User: The target is a NUDIX hydrolase from Chloroflexales, possibly a single domain of it: MYRQHSHCSFCGSSFNDGQRWPRVCPNCSSTTYRNPLPVVIVLQPVDDGLLLIRRGAAPRQGQLALPGGFIEMQETWQQAAARELYEEAGVRISPEEVETFSVRSTHDGYLLVFALGPLLREVDLPAFIPNKEAGARVLINTPTELAFPLHTEAVTRFFTQRGQWRTLT

The starting binder is an antibody Fv: VH: EVQLVESGGGLVQPGRSLRLSCAASGFTFSDYDMHWVRQAPGKGLEWVSGITGKGDTTGYADSVKGRFTISRDNAKNSLYLQMNSLRAEDTALYYCAKIREEEGFGTGAFDVWGQGTMVTVSS VL: DIQMTQSPSSVSASVGDRVTITCRATQGIKRSLAWYQQKPGKAPKLLIYAARLLHSGVPSRFSGSGSGTDFTLTISSLQPEDFATYYCQQSYSSPLTFGGGTKVEIK

Predicted structure:
Amino acid sequence: MYRQHSHCSFCGSSFNDGQRWPRVCPNCSSTTYRNPLPVVIVLQPVDDGLLLIRRGAAPRQGQLALPGGFIEMQETWQQAAARELYEEAGVRISPEEVETFSVRSTHDGYLLVFALGPLLREVDLPAFIPNKEAGARVLINTPTELAFPLHTEAVTRFFTQRGQWRTLT
Amino acid sequence: EVQLVESGGGLVQPGRSLRLSCAASGFTFSDYDMHWVRQAPGKGLEWVSGITGKGDTTGYADSVKGRFTISRDNAKNSLYLQMNSLRAEDTALYYCAKIREEEGFGTGAFDVWGQGTMVTVSS
Amino acid sequence: DIQMTQSPSSVSASVGDRVTITCRATQGIKRSLAWYQQKPGKAPKLLIYAARLLHSGVPSRFSGSGSGTDFTLTISSLQPEDFATYYCQQSYSSPLTFGGGTKVEIK
Repeated sequence: MYRQHSHCSFCGSSFNDGQRWPRVCPNCSSTTYRNPLPVVIVLQPVDDGLLLIRRGAAPRQGQLALPGGFIEMQETWQQAAARELYEEAGVRISPEEVETFSVRSTHDGYLLVFALGPLLREVDLPAFIPNKEAGARVLINTPTELAFPLHTEAVTRFFTQRGQWRTLT
Repeated sequence: EVQLVESGGGLVQPGRSLRLSCAASGFTFSDYDMHWVRQAPGKGLEWVSGITGKGDTTGYADSVKGRFTISRDNAKNSLYLQMNSLRAEDTALYYCAKIREEEGFGTGAFDVWGQGTMVTVSS
Repeated sequence: DIQMTQSPSSVSASVGDRVTITCRATQGIKRSLAWYQQKPGKAPKLLIYAARLLHSGVPSRFSGSGSGTDFTLTISSLQPEDFATYYCQQSYSSPLTFGGGTKVEIK
């Protein structure tokens, strides 16, 4: 039906199949770009485990997921990690303490920055207040299936390598 | 090719029941949330119900809660809407809709819609 | 529930005009907003997801903006095929809700 970026962004003329990116329009000489969308996903260690949320909204409402969201133009990815963690789970961390866990591309056009937060203790966490994005805050200490395949993959890798990640923090 | 085909609509008296079906093809059905959206003649779109890919979470609009039941059979690639205690205000074209593909992030937009099946509730 | 208010309810416009449609949520929905186009007798088609991202194959004359409570769909130069009804939809919170629609008509 529709194909993404099959036409010039300025004049609407068709591109040839297989035309290289960025695409220069044969009609108006304008350039069309195709860029992934930046998203941060937060692995927040708490004691021997990780902090998850139960999704409060579609898609996959009620399923467990890592906190996360779009990285905004006016912030670093570390600031976005701290902001999303606070908004969804009520936990405050300093952006300066956030480190890269991994970076993944998705087939549906996202660039996912998996961010690793500093080690926290459960006893120091504030009380959780449910919100529209998160119906519950859940701590897990073993891999489990999550709402999104790439979240499950990241969590599994974290627990396989958790001694290593602890020494980096 | 992704396709959604609704069926089961018809003319029915108030207080009666109908069951709508939606046959899905061209994608791994069990991976995706599925939804019913209706449109009364000459009116706007109204979300009716949704169900997660695994079928473990459902949601309903207040206007249908307690009367309608969404379900799915992933072995048959089929979505259902059981509509009980039908009212005149349930008269609408009922669409089946699919959530966009989501590997690690999503915002709940419907990228594929069926053609709809008409339900008319009239004395 | 989160109510979505669309304005205007209709607009008369000529080919080539810039058309702007607004959508307002009663609570913050971040970027969990989609825009759909619907022609008479047809199913809706997704135009924009995540408030500002074009769905595959959608012409670049369509653009979305906003976050939080206030959102805009813009058609930069209206074409004959753009005369249709447009709906916004939030997916931030269940129940999912649509705006009331905006009919774009030929002047």

Where does it sit?

Expert: The heavy chain meets the target's Pro59–Gln61 loop, the surface around His107 and Leu150, and a hydrophobic patch of Val39, Phe70 and Tyr110. The light chain also reaches Phe70, along with several glutamates. All structures and binding outcomes here are predictions, with no measurements behind them. Binder residues carry H: or L:, target residues have no prefix, and numbering is sequential along each chain.

User: Is L:S56A likely to harm binding?

Expert: No, it is predicted to be neutral. In CDR-L2, L:Ser56 rests against Arg3, while alanine finds no lasting partner. That contact appears dispensable, and the starting design stays.

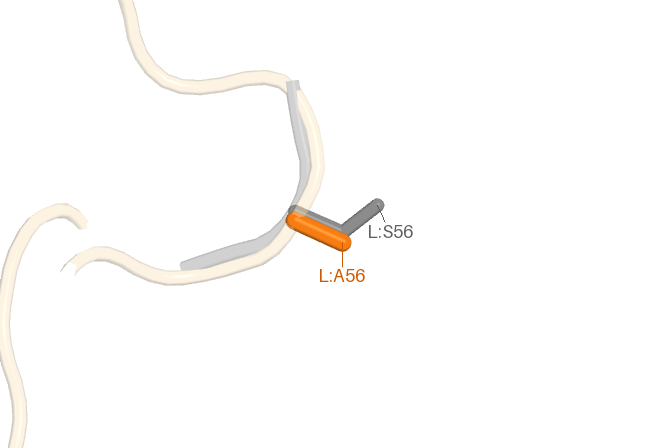
L:S56A, with the old binder laid onto the new pose and no target residue near enough to draw; close-ups show old side chains gray, new ones orange and target residues blue. These views use one predicted model apiece and draw its polar contacts as dashes; only those that persist from model to model count as bonds in the text.

User: What happens if we go with H:T57V?

Expert: Predicted binding improves, making this the best design so far. In CDR-H2, valine keeps threonine's contact with Gln61 but gives up the hydrogen bond to its backbone. Elsewhere, L:Arg52 gains contact with Leu37 and L:Ser60 with His5, while some heavy-chain packing against Pro59 and Arg60 disappears. These mixed changes don't clearly explain the gain.

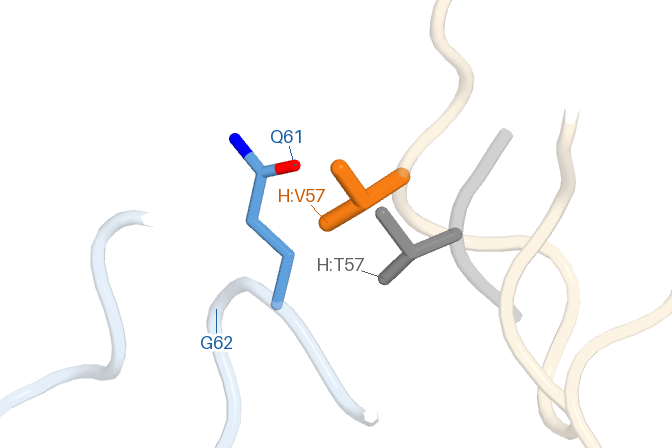
H:T57V beside target Gln61 and Gly62.

User: Does H:G108D leave binding unchanged?

Expert: No, predicted binding drops sharply. In CDR-H3, H:Gly108 only grazes Pro59, whereas aspartate presses against it. A charged group may be costly beside that nonpolar ring.

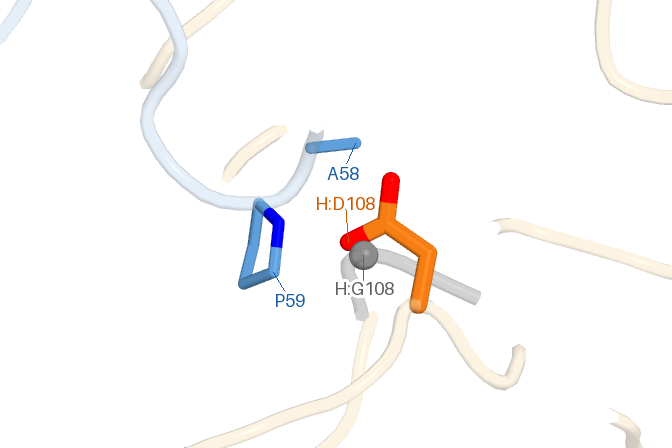
H:G108D beside target Ala58 and Pro59.

User: What consequence does H:E103L have?

Expert: Modelled binding becomes much weaker. H:Glu103 of CDR-H3 lies against Thr106, His107 and Leu150, hydrogen-bonding to both the side chain and backbone of His107. Leucine retains a backbone bond to Leu150 but loses the His107 bonds and the Thr106 contact. The salt bridge from H:Arg100 to Asp108 also goes. Nonpolar contact apparently cannot replace this polar network.

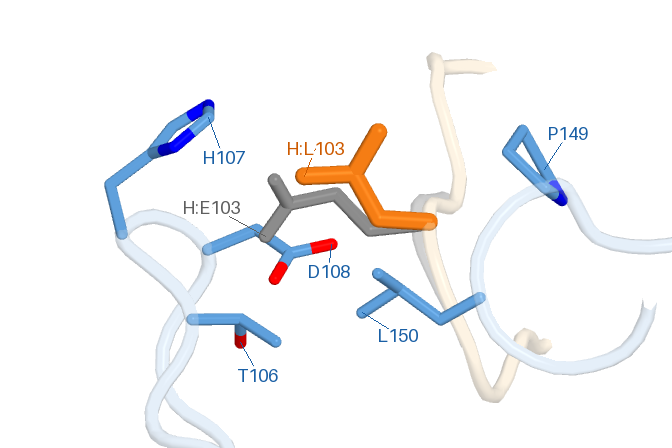
H:E103L among target Thr106, His107, Asp108 and Leu150.

User: Does H:I99P/H:E103K raise, lower or preserve binding?

Expert: It lowers predicted binding greatly, and no reliable pose emerges. Lysine reverses the charge of the residue that bonds to His107, while proline may distort CDR-H3 where isoleucine only brushes Pro59. Their effects can't be separated.

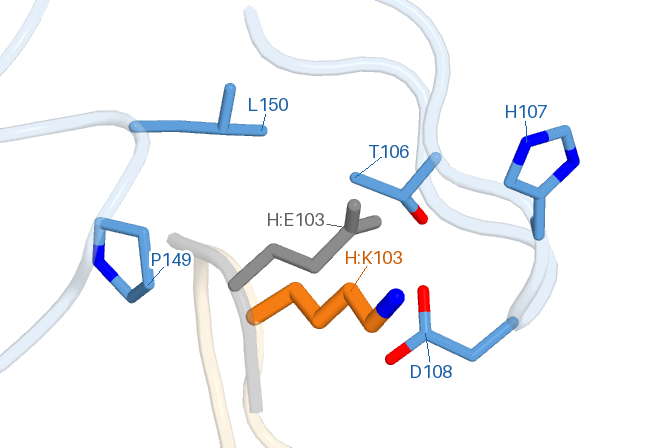
H:E103K with target His107, Asp108 and Leu150.

User: Is H:F105R likely to be harmful?

Expert: Yes, the predicted loss is large. H:Phe105 of CDR-H3 nestles against Val39, Gly69, Phe70 and Tyr110. Arginine still reaches both aromatic residues and hydrogen-bonds to the Gly68 backbone, but loses Val39 and Gly69. This hydrophobic patch probably accommodates a charge poorly.

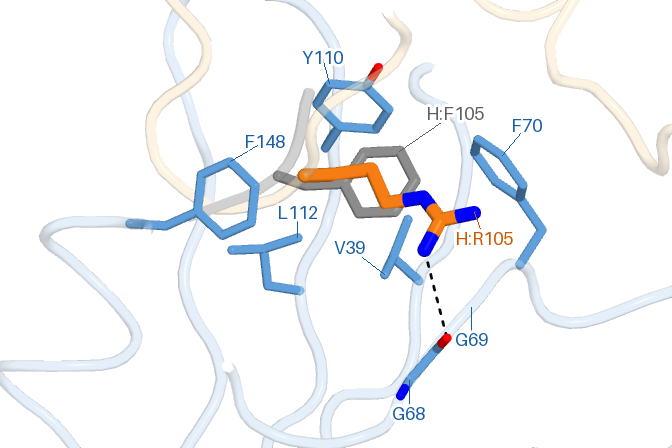
H:F105R among target Val39, Gly68, Phe70 and Tyr110.

User: What happens with H:D33N/H:E103T?

Expert: Computed binding gets far weaker, and the variant can't be placed with confidence. In the best design so far, H:Asp33 of CDR-H1 hydrogen-bonds to the Arg60 backbone. Both swaps remove a carboxylate, and threonine may be too short to reach His107, but either could be responsible.

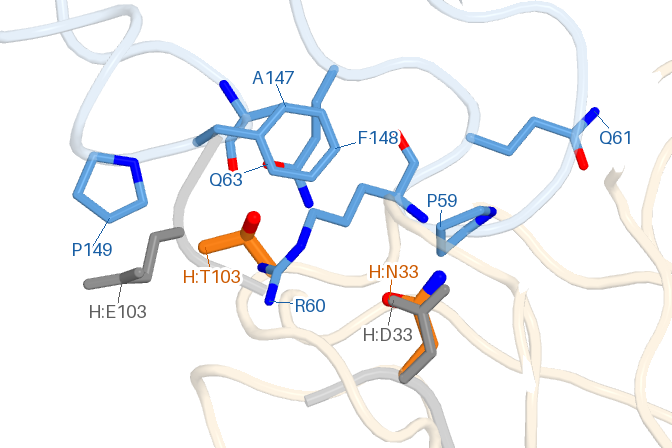
H:D33N/H:E103T laid onto the earlier pose, with target Pro59, Arg60, Gln61 and Phe148.

User: Does H:D31N/L:K30N leave binding unchanged?

Expert: Yes, the prediction is about the same, so neither swap is carried forward here. In CDR-H1, H:Asn31 keeps the hydrogen bond to Arg60, which uses the binder's backbone. In CDR-L1, L:Asn30 loses lysine's salt bridges to Glu84, Glu87 and Glu133, but also escapes the like charge of Arg83. Those bridges may be worth little overall.

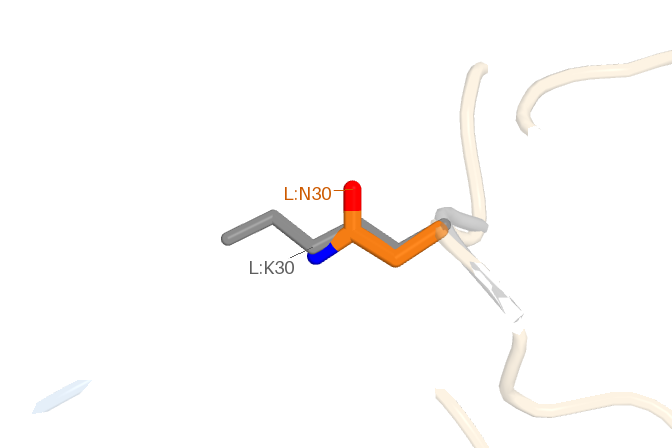
L:K30N, with the old binder laid onto the new pose and no target residue near enough to draw.

User: What does H:F105E/L:R31Y do to binding?

Expert: It is predicted to become much weaker, with no dependable pose. Glutamate replaces the ring that fills the hydrophobic patch. Tyrosine replaces a CDR-L1 arginine that touches Phe70 and forms a salt bridge with Glu72. Both swaps plausibly hurt, but neither is tested alone.

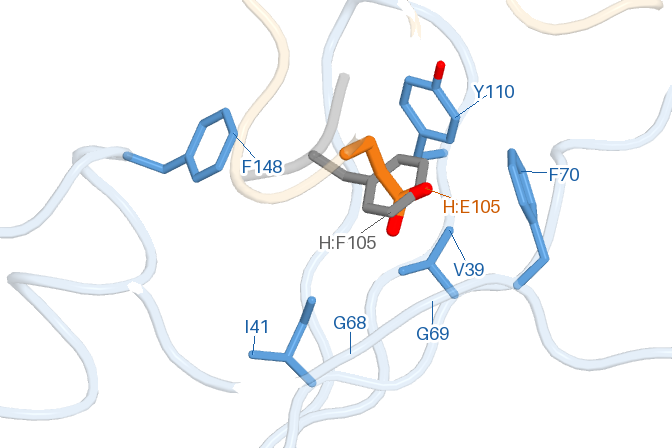
H:F105E laid onto the earlier pose, with target Val39, Phe70 and Tyr110.

User: Does H:E103Y raise, lower or preserve binding?

Expert: It lowers expected binding steeply, leaving no trustworthy pose from which to read contacts. A bulky ring presumably cannot reproduce glutamate's fit and hydrogen bonds at His107. The best design so far still carries only H:T57V.

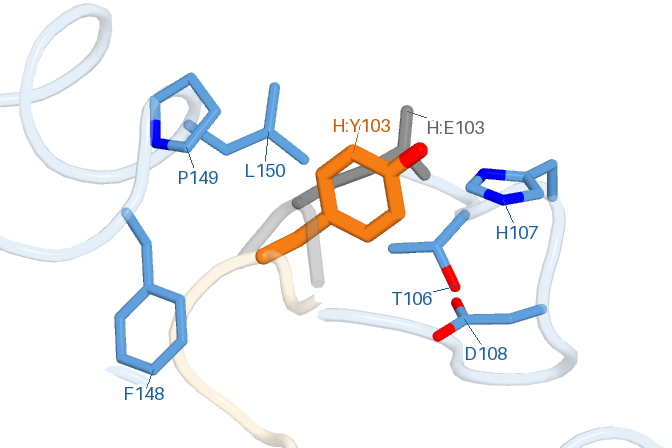
H:E103Y laid onto the earlier pose, with target Thr106, His107 and Leu150.

User: Is H:G108A/L:L54F likely to harm binding?

Expert: No, it is predicted to help, and both swaps join the best design so far. H:Ala108 settles against Ala58, suggesting that a methyl group fits where aspartate does not. In CDR-L2, leucine only skims Gln4, whereas L:Phe54 lies against Gln4 and His5 and hydrogen-bonds to Gln4 through its own backbone. The credit belongs to the pair.

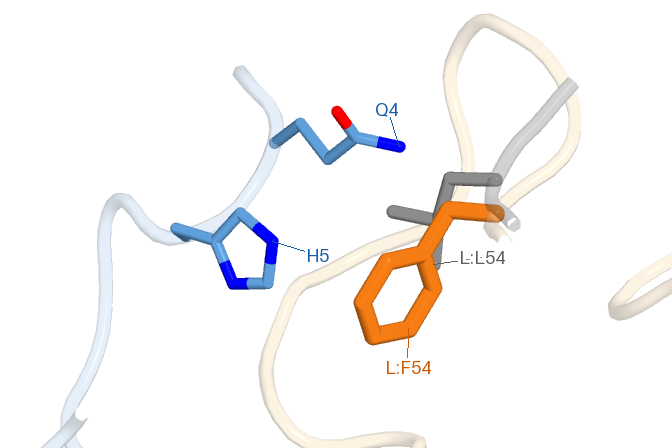
L:L54F beside target Gln4 and His5.

User: What happens if we go back with H:V57T?

Expert: Nothing much: predicted binding is roughly unchanged, and valine stays. Threonine keeps the Gln61 contact and restores the bond to its backbone. Valine's earlier advantage may therefore depend on the rest of the design.

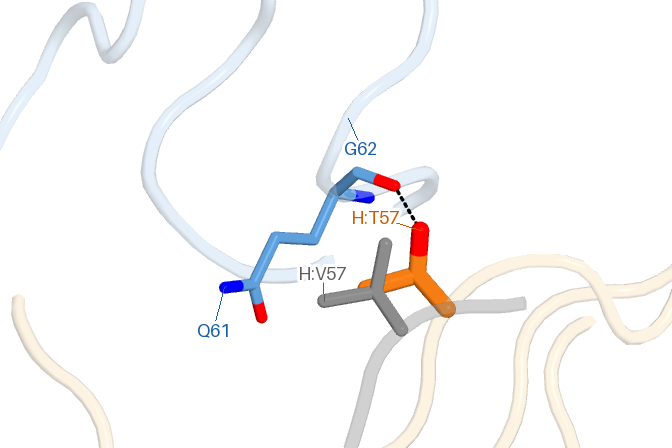
H:V57T beside target Gln61 and Gly62.

User: Does H:R100Y leave binding unchanged?

Expert: No, modelled binding falls a long way. H:Arg100 of CDR-H3 forms a salt bridge with Asp108, which tyrosine touches without balancing its charge. Contacts from H:Glu102 to Phe148 and L:Arg52 to Leu37 also vanish. The positive charge may matter especially because H:Glu103 sits near Asp108 too.

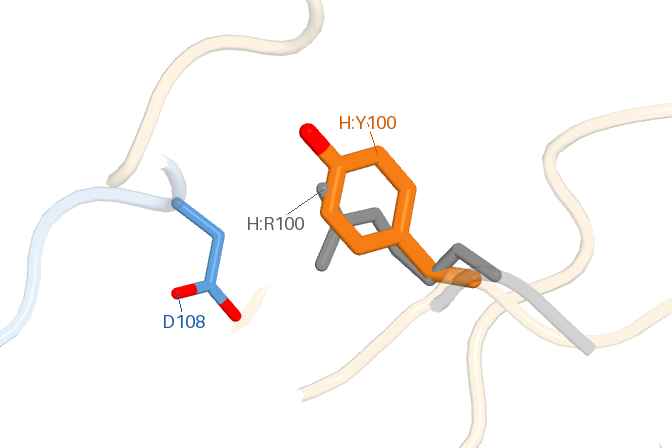
H:R100Y beside target Asp108.

User: What consequence does L:L53F/L:F54L have?

Expert: Predicted binding becomes far weaker. L:Phe53 meets Leu37, Gly109 and Tyr110 just as leucine does, while L:Leu54 loses His5 and the hydrogen bond to Gln4. Nearby, L:Tyr49 loses its packing against Asp108, L:Ala50 its contact with Tyr110, and L:Arg52 its bond to the Pro36 backbone. The larger L:Phe53 may displace CDR-L2, but the reversion could contribute as well. Neither is kept.

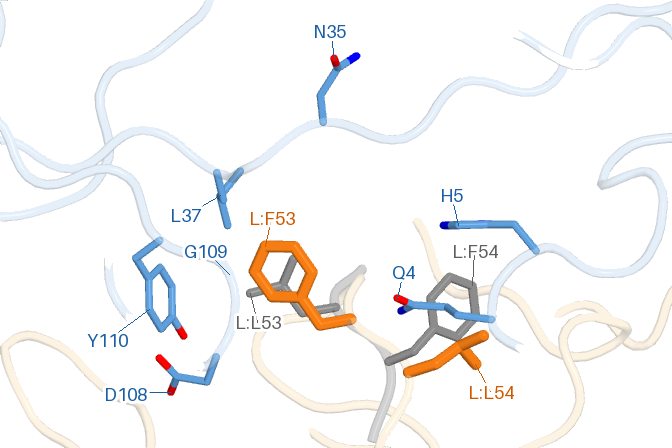
L:L53F/L:F54L with target Gln4, His5, Leu37 and Tyr110.

User: Does H:D31N/L:S32F raise, lower or preserve binding?

Expert: It raises predicted binding, and both swaps are kept. H:Asn31 preserves its backbone bond to Arg60. In CDR-L1, L:Ser32 has no stable partner, whereas phenylalanine reaches Phe70. That aromatic contact is a plausible explanation, though no variant isolates it.

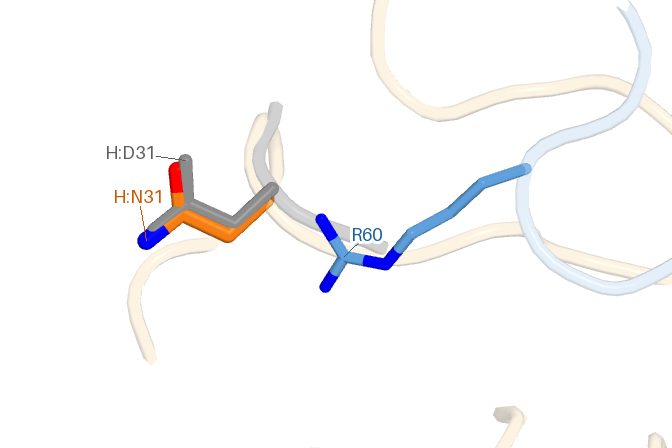
H:D31N beside target Arg60.

User: Which design is best overall?

Expert: The one carrying H:D31N/H:T57V/H:G108A/L:S32F/L:L54F, which has a confidently modelled interface and is predicted to bind far better than the start: VH: EVQLVESGGGLVQPGRSLRLSCAASGFTFSNYDMHWVRQAPGKGLEWVSGITGKGDVTGYADSVKGRFTISRDNAKNSLYLQMNSLRAEDTALYYCAKIREEEGFGTAAFDVWGQGTMVTVSS VL: DIQMTQSPSSVSASVGDRVTITCRATQGIKRFLAWYQQKPGKAPKLLIYAARLFHSGVPSRFSGSGSGTDFTLTISSLQPEDFATYYCQQSYSSPLTFGGGTKVEIK

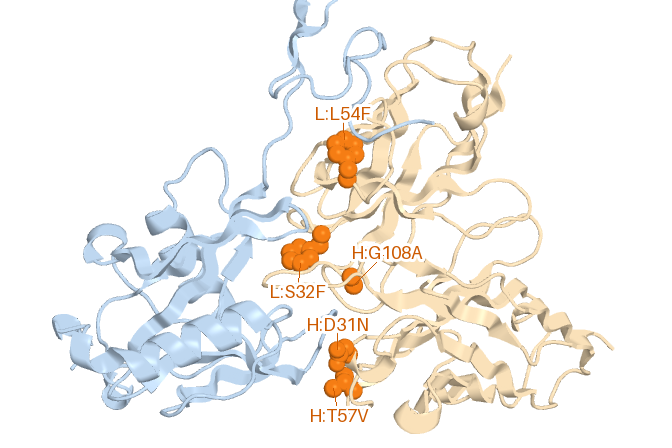
The final complex, with the target pale blue, the binder pale orange and side chains that differ from the start as orange spheres.

User: What does this target want from a binder?

Expert: The predictions favor a CDR-H3 with three anchors: positive H:Arg100 against Asp108, the H:Glu103 carboxylate bonded to His107, and aromatic H:Phe105 on the patch of Val39, Phe70 and Tyr110.

Around that core they favor nonpolar packing, although the evidence comes from paired swaps: small H:Ala108 by Ala58, aromatic L:Phe32 by Phe70, L:Phe54 by Gln4 and His5, and L:Leu53 retained by Leu37. L:Ser56 and L:Lys30 look more forgiving, and H:Val57 can also be threonine.

They argue against replacing the anchors, putting charge on the hydrophobic patch or at H:108 beside Pro59, and exchanging the neighboring leucine and phenylalanine in CDR-L2.